# A nanobody against a Methanobrevibacter HxlR-type protein, one substitution at a time

Let us begin with a glutamate. It sat on a helix of our target, the HTH hxlR-type domain-containing protein from Methanobrevibacter, and it met the binder in two ways: its charge paired with a lysine, while nonpolar side chains leaned against it. That binder was a nanobody of 116 residues. Every structure and outcome here came from a prediction, and none from an experiment.

Target sequence: MNVNTQLKNFPIDNVIQLIRKKWVVQIINDLFFGKTRFHEFKEDKPKLSNRVLSSCLKEMEDNGLIKRIVDKYDKKNVRYYLTEKGRSLNKIIYEMAIFSVDSEDYTDQTKDELKTVFKERLL

Starting nanobody: QLQLVESGGGLVQAGGSMRLSCAASGTSYIFSMGWHRQAPGKQRELVAKIVGSTTYYDDSVKGRFTISRDNTKNTVYLQMNSLKVEDTAVYYCAAATESNPELLYWGQGTQVTVSS

Computed backbone of the complex, before any changes:
Amino acid sequence: MNVNTQLKNFPIDNVIQLIRKKWVVQIINDLFFGKTRFHEFKEDKPKLSNRVLSSCLKEMEDNGLIKRIVDKYDKKNVRYYLTEKGRSLNKIIYEMAIFSVDSEDYTDQTKDELKTVFKERLL
Amino acid sequence: QLQLVESGGGLVQAGGSMRLSCAASGTSYIFSMGWHRQAPGKQRELVAKIVGSTTYYDDSVKGRFTISRDNTKNTVYLQMNSLKVEDTAVYYCAAATESNPELLYWGQGTQVTVSS
Repeated sequence: MNVNTQLKNFPIDNVIQLIRKKWVVQIINDLFFGKTRFHEFKEDKPKLSNRVLSSCLKEMEDNGLIKRIVDKYDKKNVRYYLTEKGRSLNKIIYEMAIFSVDSEDYTDQTKDELKTVFKERLL
Repeated sequence: QLQLVESGGGLVQAGGSMRLSCAASGTSYIFSMGWHRQAPGKQRELVAKIVGSTTYYDDSVKGRFTISRDNTKNTVYLQMNSLKVEDTAVYYCAAATESNPELLYWGQGTQVTVSS
């Protein structure tokens, strides 16, 4: 058997395709911080419409990043969770958060506290 | 907007115990929560805070006070044991969100009075 592997795309492009859609990174971060419900993803995102959120969650599910769980006895009780594939983005989200924190004009104490929380949630 | 409601203050004898609670509403995630106090004639100062799972205490209360948090209810508690007359103050709940980590939201305060 002959396995001939050729890299046709730059490897980073594969992850860019997963996270480039508007809101995907923010929703993944929300999931790491314990949000699981549709309304929770909207709480601090006034520009995120129901239609856009529904489309984003569907695409994330189709890409294998999240799974949608419906309660057996209460069909209105819908929750979203990261898959193993979705969780494997944790270090990417973490480094984006660290870059953001270091770019802000916070005191050193505030930066350390923020980084501690991101480490706890993402690593 | 984030709103904070304190409860649990009042009068207690020195050596006694008291528990304060503070419930936050208006968001599902609070980055940090804590307690400050202001004694008569003094500036408001940090007593204790919790950031993620990490707790911080002023040296004057270490070993006597315990801060804890129920993330499912966005509620923070301050258990105060071995209370001293010097602990008499107005206690303010404070919280910050991730989007505004250096902007503290404040409760209205609750009086704690420790009598000898």

Residues are numbered sequentially along each chain, without an antibody numbering scheme.

Our glutamate was the target's Glu113, and its salt-bridge partner was the binder's Lys49, in CDR2. From the same loop, Val51 rested on Glu113, while Ser53 and Thr54 hydrogen-bonded to the target's Glu120. In CDR1, Thr27 bonded to the target's Asp44, Tyr29 lay against its Phe33, and Phe31 covered its Glu113, Leu114 and Val117. In CDR3, Glu98 touched the target's Phe118, and Pro101 and Glu102 engaged the region around its Tyr106 and Thr110.

## S28V

The first mutant put valine in place of Ser28 in CDR1, and the predicted effect on affinity was detrimental. The serine had no stable contact with the target, and the mutant could not be placed on the target with confidence, so contacts did not explain the result. A branched, nonpolar side chain may have suited this loop less well. The starting design stayed.

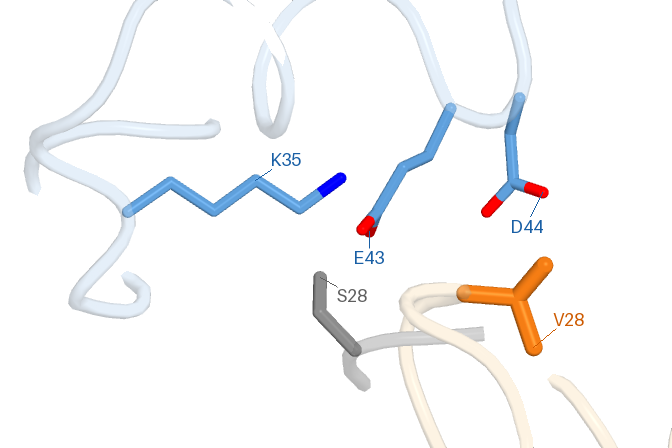
S28V laid onto the earlier design's pose, with the old side chain in gray, the new one in orange, and target residues Lys35, Glu43 and Asp44 in blue. Here and below, any dashes link polar atoms that lie close in one sampled model; some don't hold up in repeat predictions, and the text doesn't count them.

## Y56R

With Y56R the binder was modified in CDR2, and its computed affinity rose. Tyrosine had only grazed the target's Glu113. Arginine formed a salt bridge with it, and also lay against the target's Gln109 and hydrogen-bonded to it. Over in CDR1, Thr27 gained a hydrogen bond to the target's Glu43, and Ser28 met its Glu40.

A flexible, polar side chain plausibly suited this polar stretch of helix better than an aromatic ring, although we cannot assign the gain to charge alone. Y56R was carried forward.

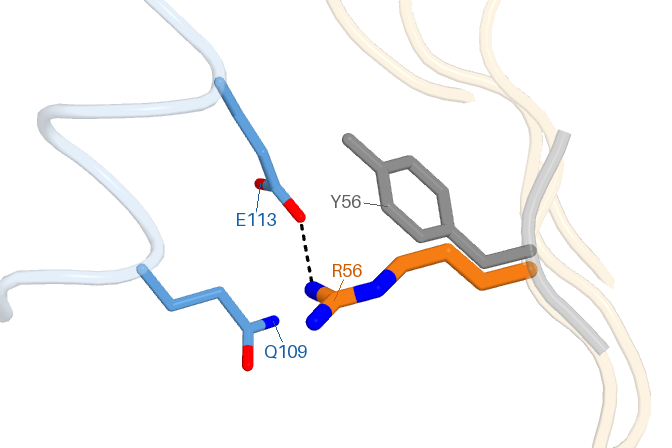
Y56R beside the target's Gln109 and Glu113.

## G52R

Once G52R was present in CDR2, the binder's modelled hold on the target loosened greatly. Gly52 had sat just within reach of the target's Val117 and Glu120, and with arginine there, no reliable arrangement of the complex emerged.

You might have expected a positive charge to be welcome near a glutamate. But glycine fits tight spaces and allows unusual backbone angles, and either property may have been needed here. The substitution was dropped.

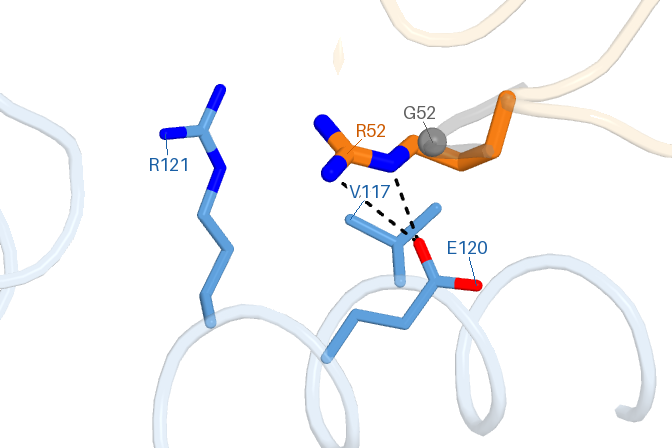
G52R with the target's Val117, Glu120 and Arg121.

## E98L

The binder with E98L, in CDR3, was predicted to outbind the best design so far. Glutamate had rested against the target's Phe118, whereas leucine settled against its Phe33. Burying a carboxylate among aromatic rings is costly, so a hydrocarbon side chain was probably the better match.

The gain came even though the recent CDR1 contacts with the target's Glu43 and Glu40 were lost, along with the packing of the binder's Arg56 against Gln109. E98L joined Y56R.

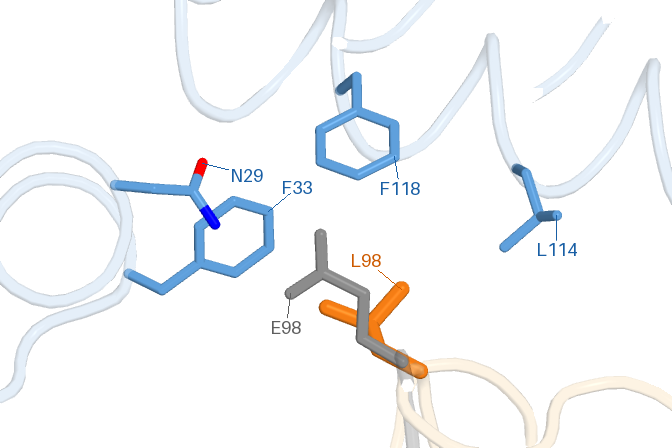
E98L among the target's Asn29, Phe33, Leu114 and Phe118.

## F31L

Our calculations indicated that F31L, in CDR1, favored complex formation. Leucine covered the same target residues as phenylalanine had: Glu113, Leu114 and Val117. The visible differences lay nearby, where the binder's Thr27 now leaned on the target's Asp44, and Tyr29 gained packing and a hydrogen bond with the target's Asp30.

One reading is that the smaller side chain still filled the patch while letting the rest of the loop settle. The best design so far became Y56R+E98L+F31L.

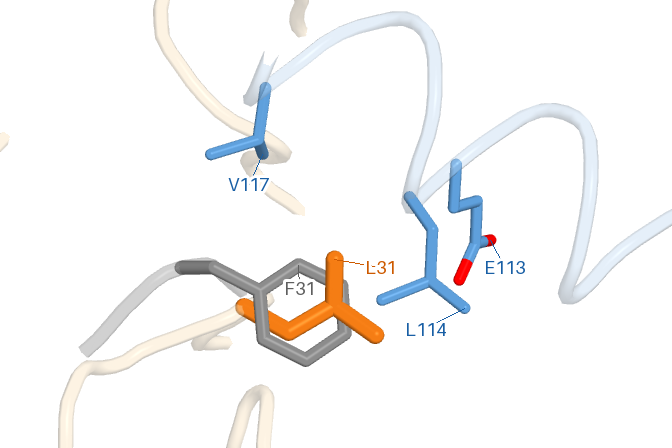
F31L facing the target's Glu113, Leu114 and Val117.

## E102L

E102L, in CDR3, seemed to hurt predicted binding. Glu102 had lain against the target's Tyr106 and Thr110, and had hydrogen-bonded to the backbone of Thr107 and the side chains of Thr107 and Thr110. Leucine kept only the contact with Tyr106.

Elsewhere, CDR1 lost packing against the target's Asp44, Asp30 and Val117, while the binder's Leu98 reached Val117. Since a leucine side chain cannot accept hydrogen bonds, the missing polar network was the likely cost. Glu102 was retained.

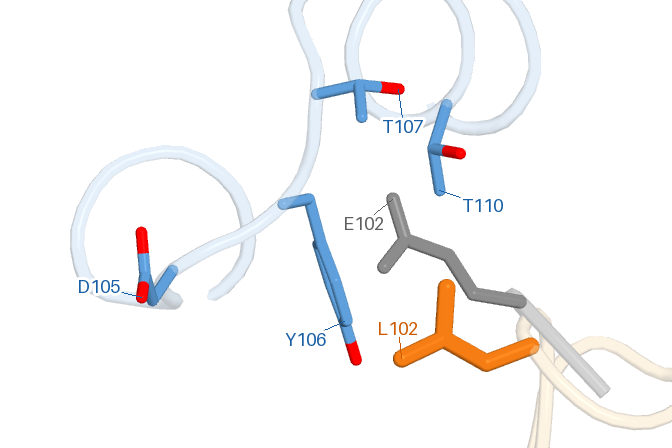
E102L with the target's Asp105, Tyr106, Thr107 and Thr110.

## L31P

Proline then replaced Leu31 in CDR1, and the expected effect on affinity was severely detrimental. Where leucine had spanned the target's Glu113, Leu114 and Val117, proline reached only Val117.

The neighboring contacts also shifted. The binder's Tyr29 lost its hydrogen bond to the target's Asp30, Thr27 traded packing on the target's Glu43 and Asp44 for a bond to Glu43, and Ser28 picked up Glu40 and Glu43. Proline restricts the backbone, so it may have reshaped the loop as well as uncovering the patch. Leucine stayed.

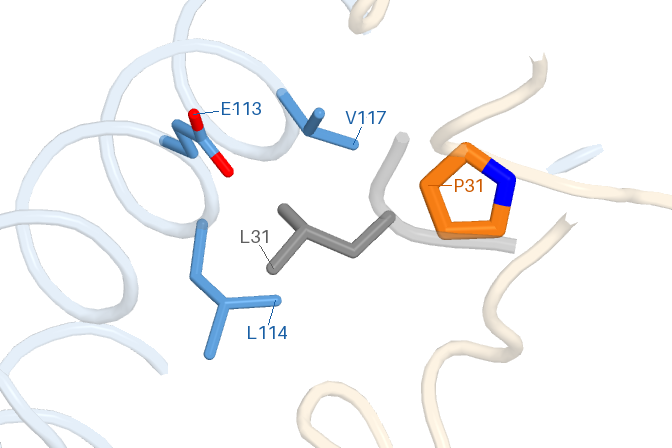
L31P with the target's Glu113, Leu114 and Val117.

## S53T

When the binder was modified through S53T in CDR2, its predicted affinity held steady. Serine had hydrogen-bonded to the target's Glu120 through its backbone and its hydroxyl. Threonine, which is serine with an extra methyl group, preserved that arrangement and added some packing against Glu120. The added contact brought no evident benefit, and Ser53 remained.

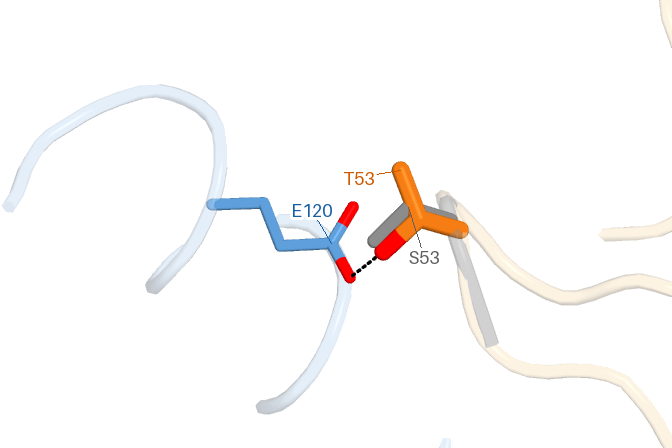
S53T next to the target's Glu120.

## S53F

With S53F present at the same position, the modelled grip on the target was about the same. Phenylalanine gave up the hydroxyl's hydrogen bond to the target's Glu120, kept the backbone bond, and lay against that glutamate. Elsewhere, the binder's Leu98 touched the target's Val117, and its Arg69 came close to the like-charged Arg121 of the target.

Either the hydroxyl mattered little, or small gains and losses cancelled. The substitution was not kept.

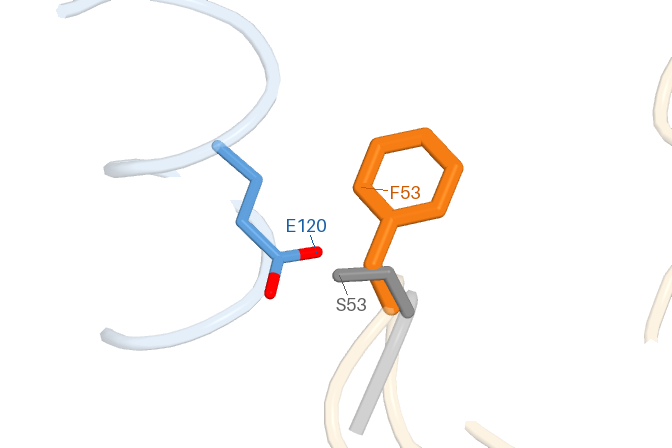
S53F next to the target's Glu120.

## V51H

The binder with V51H, in CDR2, roughly matched the best design so far in predicted binding. Valine had rested on the target's Glu113, and histidine did so too while extending to Thr116. There was apparently room for a larger, more polar side chain, but touching more of the helix did not improve the design. Val51 stayed.

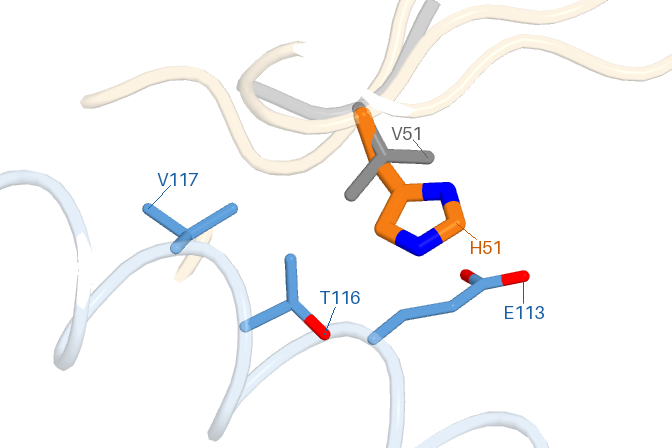
V51H with the target's Glu113, Thr116 and Val117.

## E102H

According to our calculations, E102H in CDR3 disfavored complex formation. Like leucine before it, histidine held on to the target's Tyr106 but lost the packing on Thr110 and the hydrogen bonds to Thr107 and Thr110. The target's Val117 also exchanged its contact with the binder's Leu31 for one with Leu98.

Histidine can form hydrogen bonds, so polarity alone seemed insufficient. The reach and shape of glutamate's carboxylate probably suited this cluster of backbone and hydroxyl donors, and Glu102 was kept.

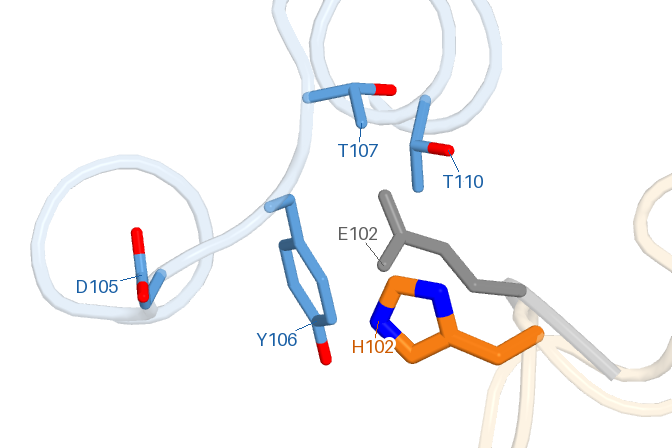
E102H with the target's Asp105, Tyr106, Thr107 and Thr110.

## R56Q

R56Q, back in CDR2, seemed not to matter for computed binding. By this stage Arg56 only brushed the target's Gln109, and its earlier salt bridge was no longer evident. Glutamine made no lasting contact at all.

This qualified the lesson of Y56R, because the positive charge was dispensable in the current design. Perhaps the earlier benefit came partly from removing tyrosine, or perhaps arginine's role faded as other substitutions accumulated. Arg56 stayed in place.

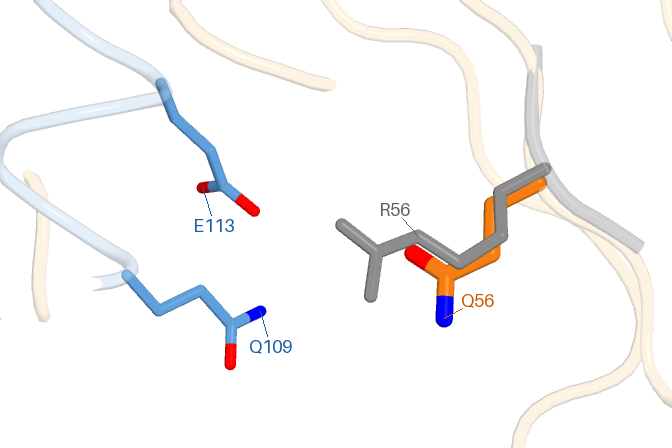
R56Q beside the target's Gln109 and Glu113.

## L31H

For L31H, in CDR1, the predicted effect on affinity was strongly detrimental. Histidine touched the target's Leu114 but lost leucine's contacts with Glu113 and Val117. The binder's Thr27 and Tyr29 also stopped packing against the target's Asp44 and Asp30, respectively.

The larger phenylalanine had covered the whole patch, so size alone was an unlikely explanation. More probably, a polar ring was poorly suited to a surface built around leucine and valine. The mutant was set aside.

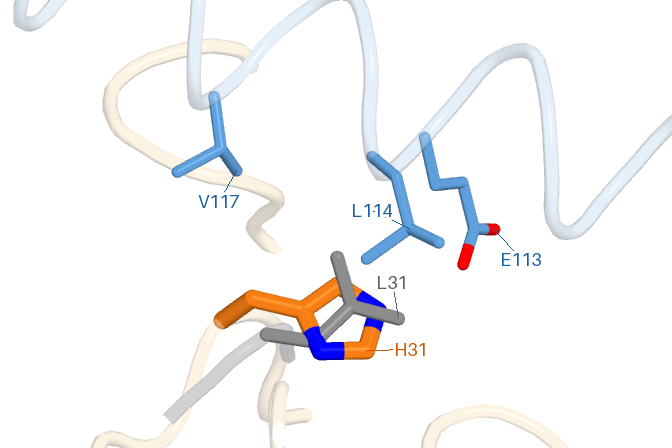
L31H facing the target's Glu113, Leu114 and Val117.

## S53D

Through S53D the binder acquired a negative charge in CDR2, and its expected affinity stayed level. Aspartate lost serine's side-chain bond to the target's Glu120 and packed against that residue, bringing like charges together. The backbone hydrogen bond survived, and the binder's Leu98 gained contact with the target's Val117.

Serine, threonine, phenylalanine and aspartate had now fared alike, and all shared the backbone bond, which suggested that the side chain was secondary here. Ser53 was retained.

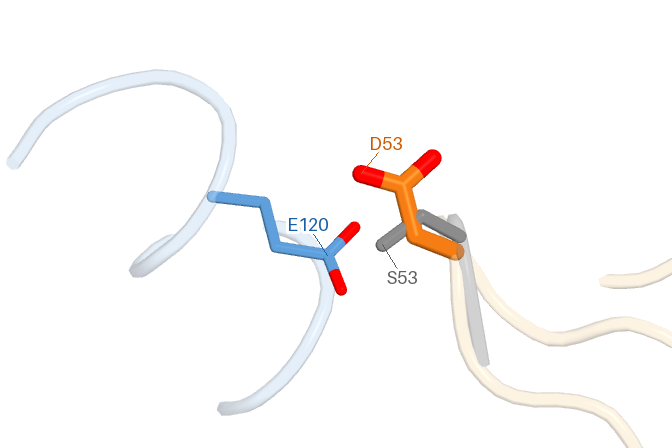
S53D next to the target's Glu120.

## L31G

With L31G present in CDR1, the binder's predicted hold loosened. Having no side chain, glycine gave up leucine's packing on the target's Glu113 and Leu114 and scarcely reached Val117. The binder's Leu98 made contact with Val117, evidently without making up the difference.

The setback was smaller than with proline or histidine, so leaving this patch empty may have cost less than giving it an unsuitable occupant. Leu31 stayed.

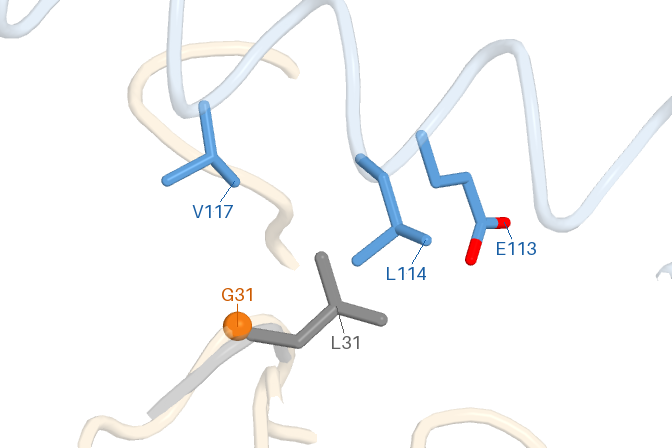
L31G with the target's Glu113, Leu114 and Val117.

## P101S

The binder with P101S, in CDR3, was computed to underperform the best design so far. Proline's ring had nestled against the target's Tyr106, Thr110 and Leu114, and serine kept only Leu114. The binder's Thr27 also lost its packing on the target's Asp44.

Serine offered less nonpolar surface, and it may also have left the loop more flexible beside Glu102. Pro101 was kept.

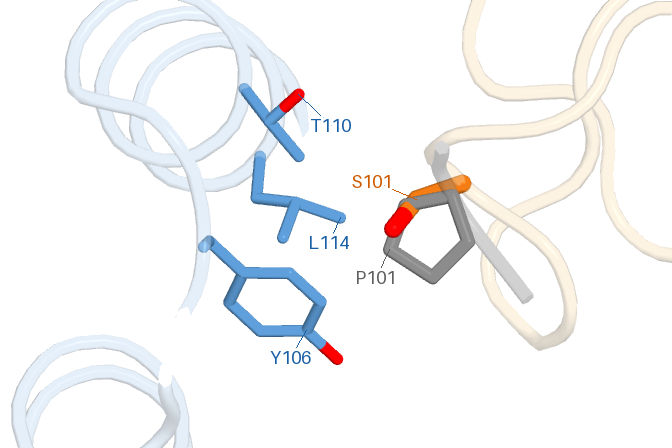
P101S with the target's Tyr106, Thr110 and Leu114.

## F31L+Y56R+E98L

That brought us to the best design overall, which carried F31L+Y56R+E98L. It ranked far above the starting nanobody in predicted binding, and its interface was modelled with moderate confidence.

Final nanobody: QLQLVESGGGLVQAGGSMRLSCAASGTSYILSMGWHRQAPGKQRELVAKIVGSTTRYDDSVKGRFTISRDNTKNTVYLQMNSLKVEDTAVYYCAAATLSNPELLYWGQGTQVTVSS

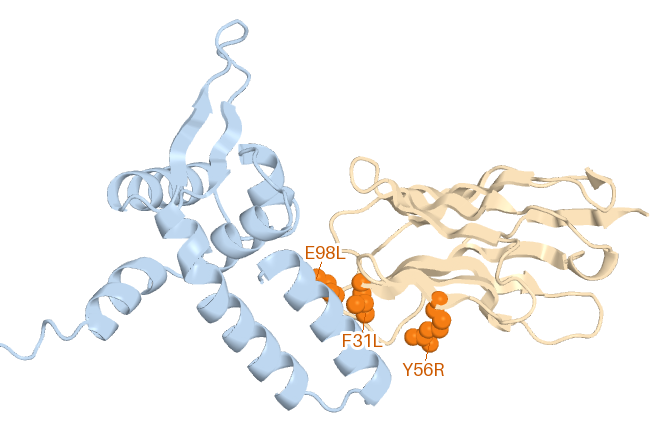
The whole final complex, with the target in pale blue, the binder in pale orange, and the side chains of F31L+Y56R+E98L as orange spheres.

So what did this target want from a binder? The predictions favored medium-sized nonpolar side chains on its hydrophobic surfaces. That meant leucine at binder position 31 across the target's Glu113, Leu114 and Val117, leucine at 98 against its Phe33 and Phe118, and proline at 101 against its Tyr106, Thr110 and Leu114. They also favored glutamate at 102, hydrogen-bonded to the target's Thr107 and Thr110.

The binder's Lys49 kept its salt bridge to Glu113, where we began, and Thr27 and Tyr29 supplied further contacts, although none of these residues was varied. Position 53 accepted every side chain tried while its backbone bonded to the target's Glu120. Position 51 took valine or histidine, and at 56 arginine did better than tyrosine, with glutamine later serving about as well.

Above all, the predictions argued against proline or histidine at binder position 31 and arginine in place of Gly52. They also disfavored glycine at 31, valine at 28, glutamate at 98, serine at 101, and leucine or histidine at 102.